Biochemist: The target is a bacterial DUF4258 domain-containing protein, with this sequence: MLKIAWIHSCVRKSKYYFSKHADQERQNDELIFEEVEEALLSARIIEHYKDTGRGESCLTVGFTNSGKPIHMVCGKRGSWLAVVTVYIPRPPKFKTIYERGKK

The starting design is a 77-residue minibinder: SEERDRELSRELLALLTPEQAEVMRRVLEEAKEMGMSFPNLRNFVADAAEEAEDPREKRILEAIARVTEELLRAAAQ

Co-folded model of the target and the binder:
């Protein structure tokens, strides 16, 4: 099971990367790399996902220094942290930044 | 996108010496298998340089990391 301390360690060591999908999502939301890094360093894990063929992953929530909430799906590839999805949590999918909405 | 990453990879290889390009092609194959986006390549190459056992390969990878960083800066404009 992924641990938040390991995630923070990877970010501090610059041992993380964005998947092509996550990089496109970051750009679509006009988030710069530094903003996502800020969010990763302050992140908490809010959901864990079992390995379905690409390794286990987790949903995290963190905040930019300006206070913007960001959701990041994080996995492990070798010794690297893979950020596989990045988005700004929005209704109706998320009722709050910590809770999924009904449908 | 895959098209943009392919374009940037081609541009990166064109900036390298033949020896550097040969080494970088292997690094790019590994990064592709990992699904890594192009902007993270500088750190990936730097980590590979840190882990390299052969001093000559290590210096080649360090040089590649510098070229990759310069390309990423230029592409951000």
């Amino acid at each position: 099971m992924l641990k938040i301390a390991w995630i923070h360690s990877c970010v501090r060591k610059s041992k993380y990367y964005f998947s092509k999908h996550a990089d496109q999502e970051r750009q679509n939301d006009e988030l710069i790399f530094e903003e996502v890094e800020e969010a990763l360093l302050s992140a908490r894990i809010i959901e864990h996902y079992k390995d379905t063929g690409r390794g286990e992953s987790c949903l995290t929530v963190g905040f930019t220094n300006s206070g913007k909430p960001i959701h990041m799906v994080c996995g492990k590839r070798g010794s690297w942290l893979a950020v596989v999805t990045v988005y700004i949590p929005r209704p109706p999918k998320f009722k709050t930044i910590y809770e999924r909405g009904k449908k | 996108s895959e098209e943009r990453d392919r374009e940037l990879s081609r541009e990166l290889l064109a900036l390298l010496t033949p020896e550097q390009a040969e080494v970088m092609r292997r690094v790019l194959e590994e990064a592709k298998e990992m699904g890594m986006s192009f902007p993270n390549l500088r750190n990936f190459v730097a980590d590979a340089a840190e882990e390299a056992e052969d001093p000559r390969e290590k210096r080649i990878l360090e040089a590649i990391a510098r070229v990759t960083e310069e390309l990423l800066r230029a592409a951000a404009q």

Which part of the target are we looking at?

Structural biologist: The site includes the target's strand residues Y16, Y17, F18, R77 and W80, loop residues S14, K15 and S19, and helical residues K20, H21, D23, Q24 and F33. All the structures and binding outcomes we discuss are computed, and none is measured.

Biochemist: The first variant is K32D/A48K, in the binder's second and third helices. What do the original residues touch, and what happens?

Structural biologist: The starting design has no reliable placement on the target, so their contacts are unknown. The pair is expected to help greatly, and becomes the current lead. Binder D32 forms a salt bridge with target K20, while binder K48 makes no lasting contact. Putting a negative charge in place of a positive one near a lysine plausibly turns repulsion into attraction, though neither replacement is tested alone.

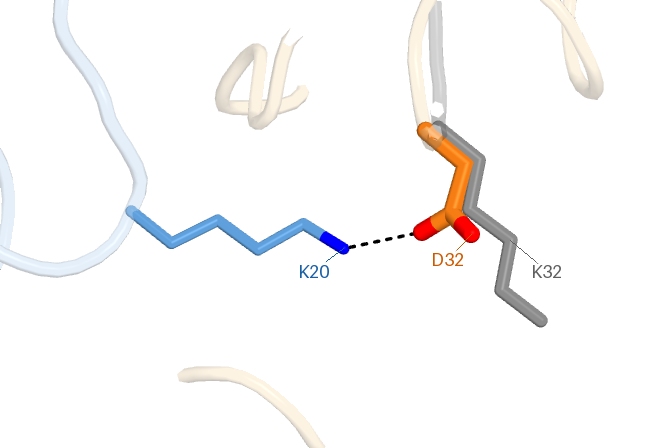
K32D is shown near target K20, with the old side chain gray, the new one orange and target residues blue. These views use one predicted model apiece and draw its polar contacts as dashes; the description keeps to bonds found in a majority of the models.

Biochemist: Building on that, what about M34A/G35Q?

Structural biologist: Binder M34, at the end of helix 2, rests against target Y17 and W80, and its backbone hydrogen-bonds to that tyrosine. Binder G35, in the following loop, shares a backbone hydrogen bond with target K20. This variant is expected to hurt badly, and it cannot be placed with confidence. Alanine probably leaves the aromatic rings uncovered, but the glutamine may contribute too.

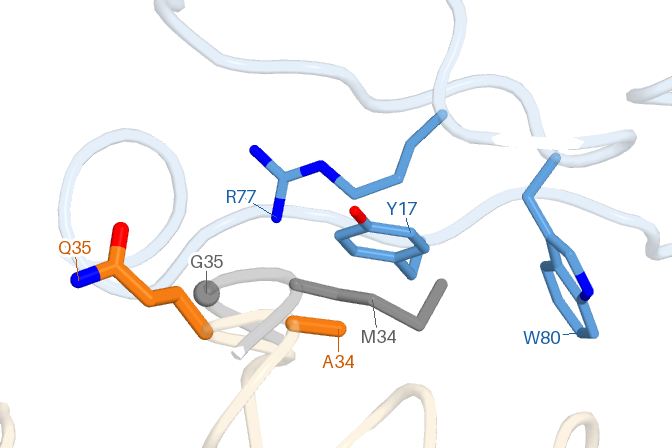
M34A/G35Q is shown with target Y17, R77 and W80.

Biochemist: What does M36W do in that loop?

Structural biologist: Binder M36 lies against target Y17. Tryptophan there is expected to hurt a great deal, leaving no dependable binding arrangement. A flexible methionine can mold itself to a tyrosine ring, whereas a large, rigid indole may not fit the same space.

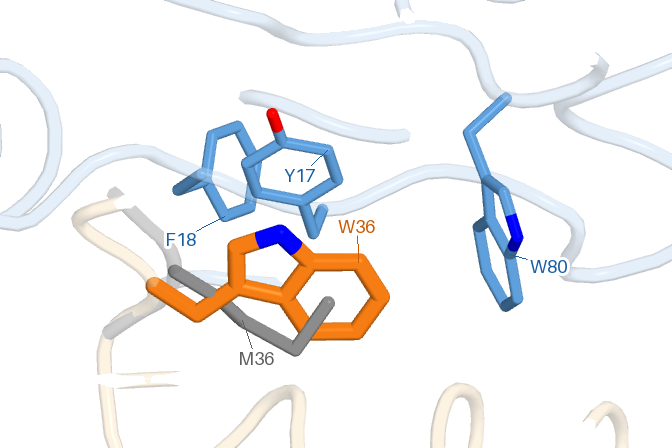
M36W appears beside target Y17, F18 and W80.

Biochemist: How does M34W/F44I fare?

Structural biologist: Both original residues touch target W80, with binder F44 reaching it from helix 3, and M34 also meets target Y17. Replacing them is expected to hurt severely. The binder's position becomes uncertain, perhaps because enlarging one side chain and shrinking the other spoils the surface that fits the target's tryptophan.

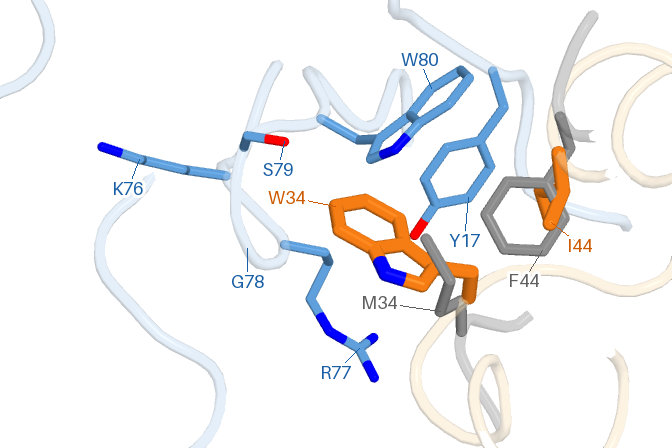
M34W/F44I is laid onto the current lead's pose, near target Y17, R77 and W80.

Biochemist: And M34Y/N40L?

Structural biologist: Like M34, binder N40 in helix 3 contacts target Y17, and it also hydrogen-bonds to the backbone of target F18. This pair is expected to hurt greatly, and no convincing complex emerges. Leucine is close to asparagine in size, but its side chain cannot form that bond. The added bulk at binder position 34 could matter as much.

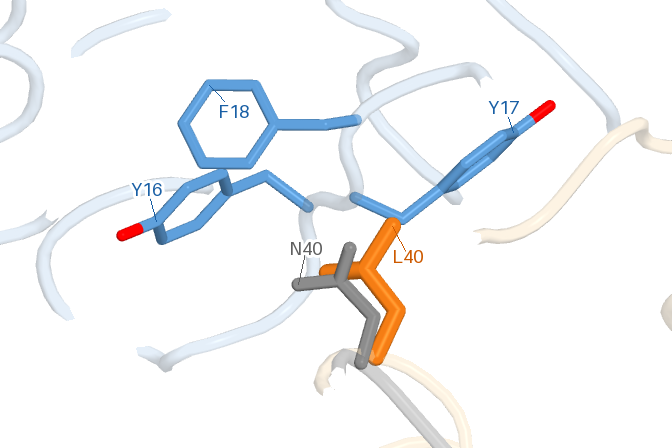
N40L is laid onto the current lead's pose, beside target Y16, Y17 and F18.

Biochemist: What happens with M34Q by itself?

Structural biologist: That isolates the methionine lying against target Y17 and W80. Glutamine is expected to hurt badly, with no trustworthy placement. It has a similar length and flexibility, which suggests that the rings need methionine's nonpolar character as well as its reach.

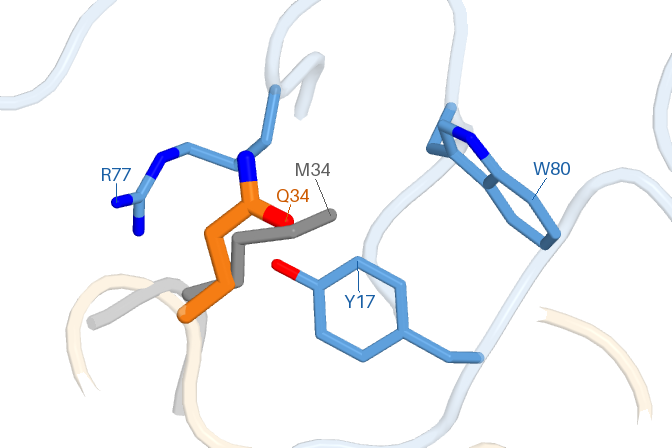
M34Q is overlaid on the current lead's pose, with target Y17, R77 and W80.

Biochemist: And a charge at that position, M34E?

Structural biologist: The same contacts with target Y17 and W80 are involved, and this replacement is also expected to hurt severely. The binder has no well-defined position. Although target R77 is nearby, any attraction to it probably cannot repay the cost of stripping water from a carboxylate beside aromatic rings.

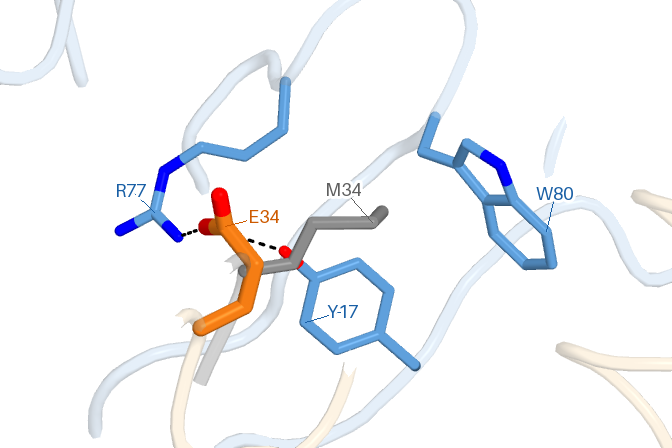
M34E is shown with target Y17, R77 and W80.

Biochemist: What about changing both methionines, with M34Q/M36V?

Structural biologist: Both lean on target Y17, and M34 also covers target W80. The combination is expected to hurt greatly, and its contacts cannot be read reliably. Valine may be too short for the tyrosine, but M34Q alone already does comparable damage, so we learn little about valine.

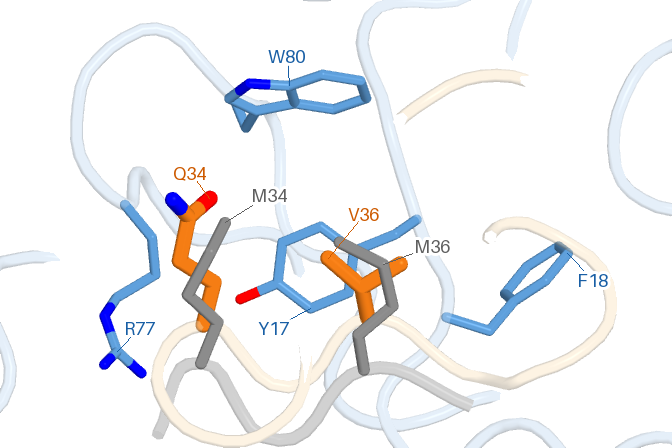
M34Q/M36V is laid onto the current lead's pose, with target Y17, F18, R77 and W80.

Biochemist: How does G35D/E51Q compare?

Structural biologist: Binder G35 has its backbone hydrogen bond to target K20, and binder E51, in helix 3, forms a salt bridge with target K15. This variant is expected to help, and both replacements join the current lead. Binder D35 keeps the backbone bond and now also presses against target K20, which binder S37 stops touching. Binder Q51 has no persistent contact. An acidic side chain against the lysine may outweigh the lost salt bridge, although the two replacements' effects cannot be separated.

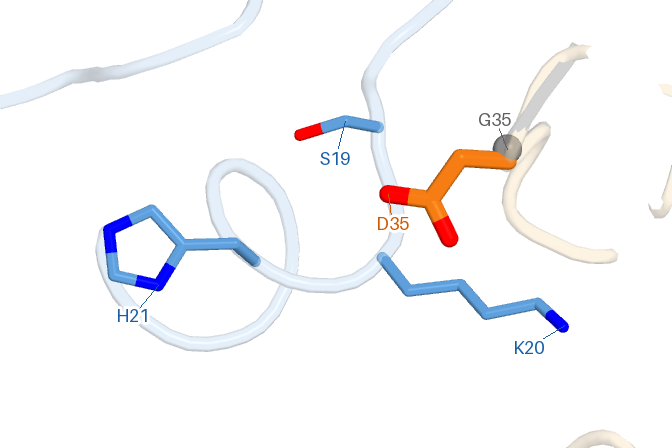
G35D appears beside target S19, K20 and H21.

Biochemist: From there, what does M36Q do?

Structural biologist: Binder M36 still sits against target Y17. Glutamine is expected to hurt considerably, leaving the binder's placement unresolved. Taken with M36W, this suggests that the position needs a side chain that is both nonpolar and pliable.

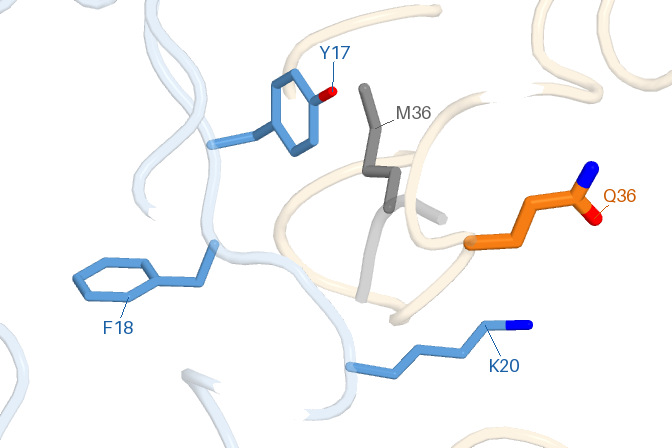
M36Q is overlaid on the current lead's pose, with target Y17, F18 and K20.

Biochemist: What about S1R/M34Y?

Structural biologist: Binder S1, at the chain's tip, only grazes target Q24 and Q27, while M34 lies on target Y17 and W80. The pair is expected to hurt greatly, although a complex is still predicted. Binder R1 brushes target Q24, and binder S37 regains contact with target K20. Binder Y34 keeps the backbone bond and packing with target Y17, but touches target R77 instead of W80. Losing the tryptophan contact is a plausible cause, though S1R cannot be excluded.

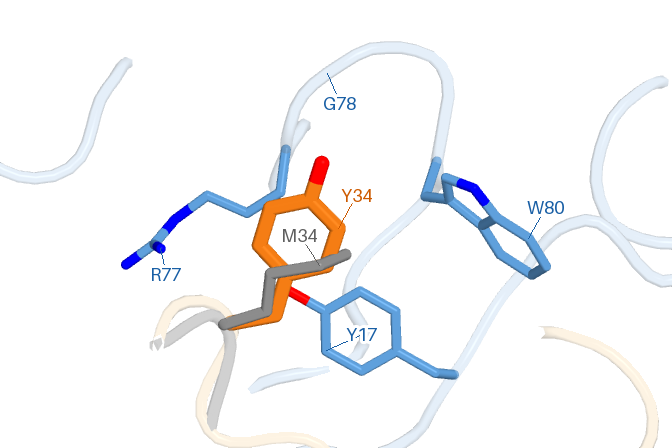
M34Y is shown with target Y17, R77, G78 and W80.

Biochemist: And D35S/N40I?

Structural biologist: Binder D35 lies against target K20 and bonds to its backbone, while binder N40 touches target Y17 and bonds to the backbone of target F18. Changing both is expected to hurt badly, and no reliable arrangement remains. Isoleucine, like leucine, has no side-chain hydrogen-bonding group, and serine removes a charge near the lysine. Either could be responsible.

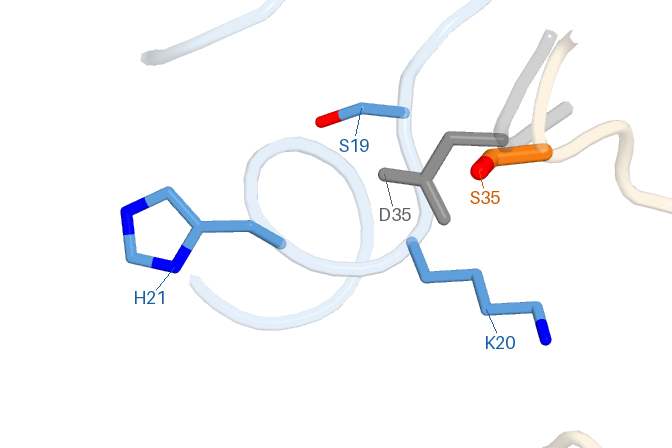
D35S appears with target S19, K20 and H21.

Biochemist: What comes of D35N/F44M?

Structural biologist: The original residues meet target K20 and W80, respectively. This variant is expected to hurt, though less drastically. Binder N35 preserves the backbone bond and packing at target K20, and binder M44 still reaches target W80. Binder N43 even gains contacts with target S14 and W80, plus a hydrogen bond to the backbone of target Y16. The contacts therefore don't explain the decline, which might reflect the missing charge or aromatic ring.

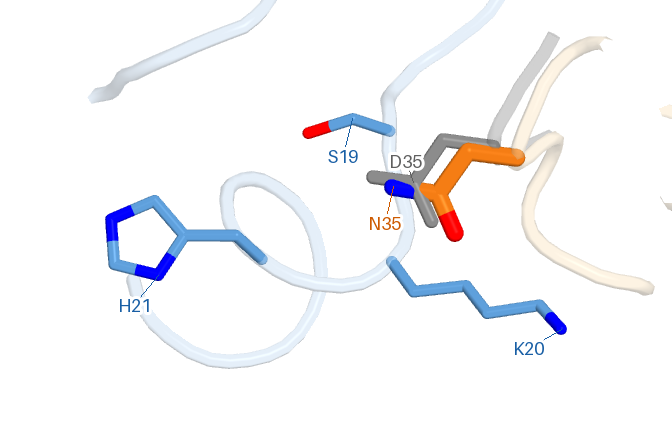
D35N is shown beside target S19, K20 and H21.

Biochemist: What does S37A do?

Structural biologist: Binder S37, in the loop, hydrogen-bonds to the backbone of target F18 through both its own backbone and its hydroxyl, and it touches target D23. Alanine is expected to help, and is carried into the current lead. The hydroxyl's bond disappears, but the backbone bond stays, and binder A37 nestles against both F18 and D23 of the target. A small nonpolar group probably suits the phenylalanine better and costs less to remove from water.

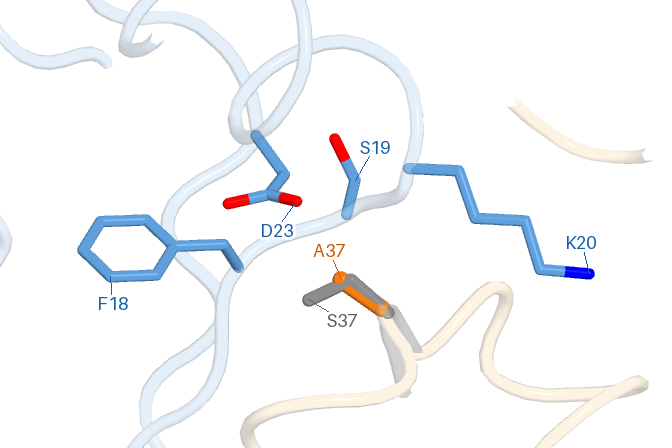
S37A is shown with target F18, S19, K20 and D23.

Biochemist: And R42P, in helix 3?

Structural biologist: Binder R42 has no sustained contact with the target. Proline is expected to make little difference, so the current lead keeps arginine. Binder P42 makes no lasting contact either, which may explain the indifference, although proline often disturbs helices.

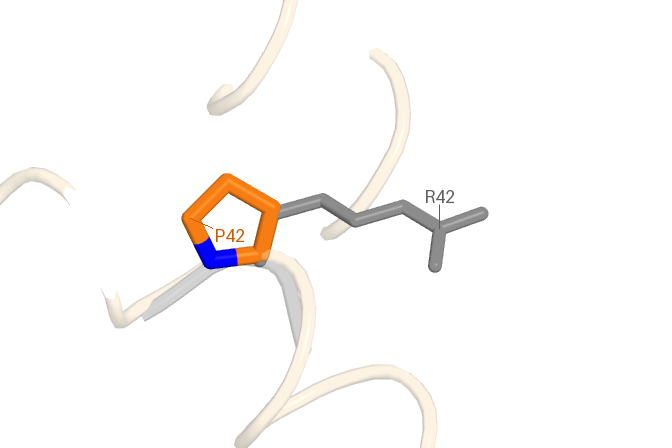
R42P is shown with no target residue close enough to draw.

Biochemist: How about D35T/M36E?

Structural biologist: Binder D35 holds target K20 through packing and a backbone bond, and binder M36 rests on target Y17. These replacements are expected to hurt severely, and the binder shifts. Its T35 makes no stable contact, and its E36 only skims target K20. The salt bridge from binder D32 and the backbone bonds from binder M34 and A37 are lost. Binder E2 and E33 gain salt bridges to target K20 and R77, respectively, while binder D5 ends up near the like-charged target D23. A charge in place of methionine may dislodge the loop, perhaps aided by the branched threonine, and the new salt bridges apparently cannot compensate.

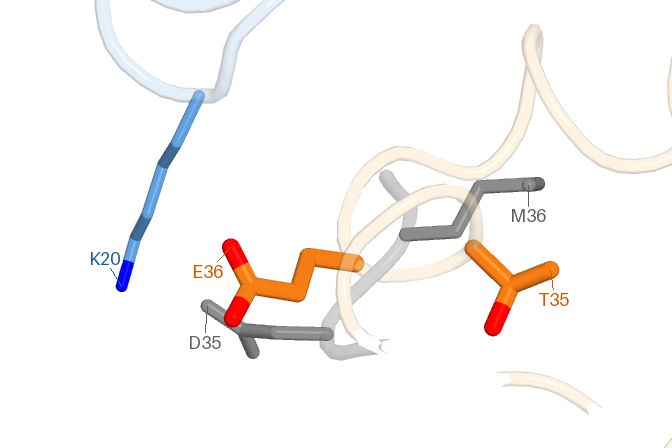
D35T/M36E is shown near target K20, with the old binder laid onto the new pose.

Biochemist: Which design comes out best overall?

Structural biologist: The one carrying K32D/G35D/S37A/A48K/E51Q. It is predicted to bind far better than the start, with a confidently modelled interface. Its sequence is: SEERDRELSRELLALLTPEQAEVMRRVLEEADEMDMAFPNLRNFVADKAEQAEDPREKRILEAIARVTEELLRAAAQ

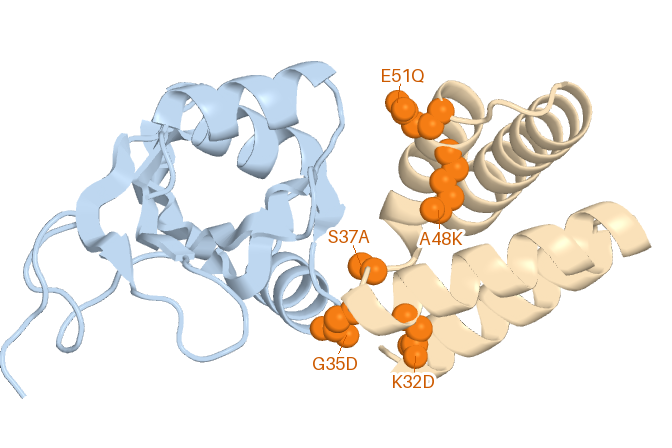
The whole final complex shows the target in pale blue and the binder in pale orange, with side chains that differ from the start as orange spheres.

Biochemist: So what does this target want from a binder?

Structural biologist: The predictions favor an interface centered on the loop between helices 2 and 3, with backbone hydrogen bonds from binder positions 34, 35 and 37 to target Y17, K20 and F18, respectively. The clearest preferences, supported by single replacements, are flexible, nonpolar methionines at 34 and 36 against target Y17, and a small alanine at 37 against target F18.

Paired replacements suggest, less firmly, aspartates at binder positions 32 and 35 around target K20, asparagine at 40 for the backbone of target F18, and phenylalanine at 44 against target W80. Binder E2, P39 and D47 also meet target K20, F33 and K15, respectively, but their importance is untested.

The predictions disfavor polar, charged or bulky aromatic side chains at 34 and 36, and probably nonpolar ones at 40. They favor preserving the loop's close fit and backbone bonds over adding salt bridges elsewhere.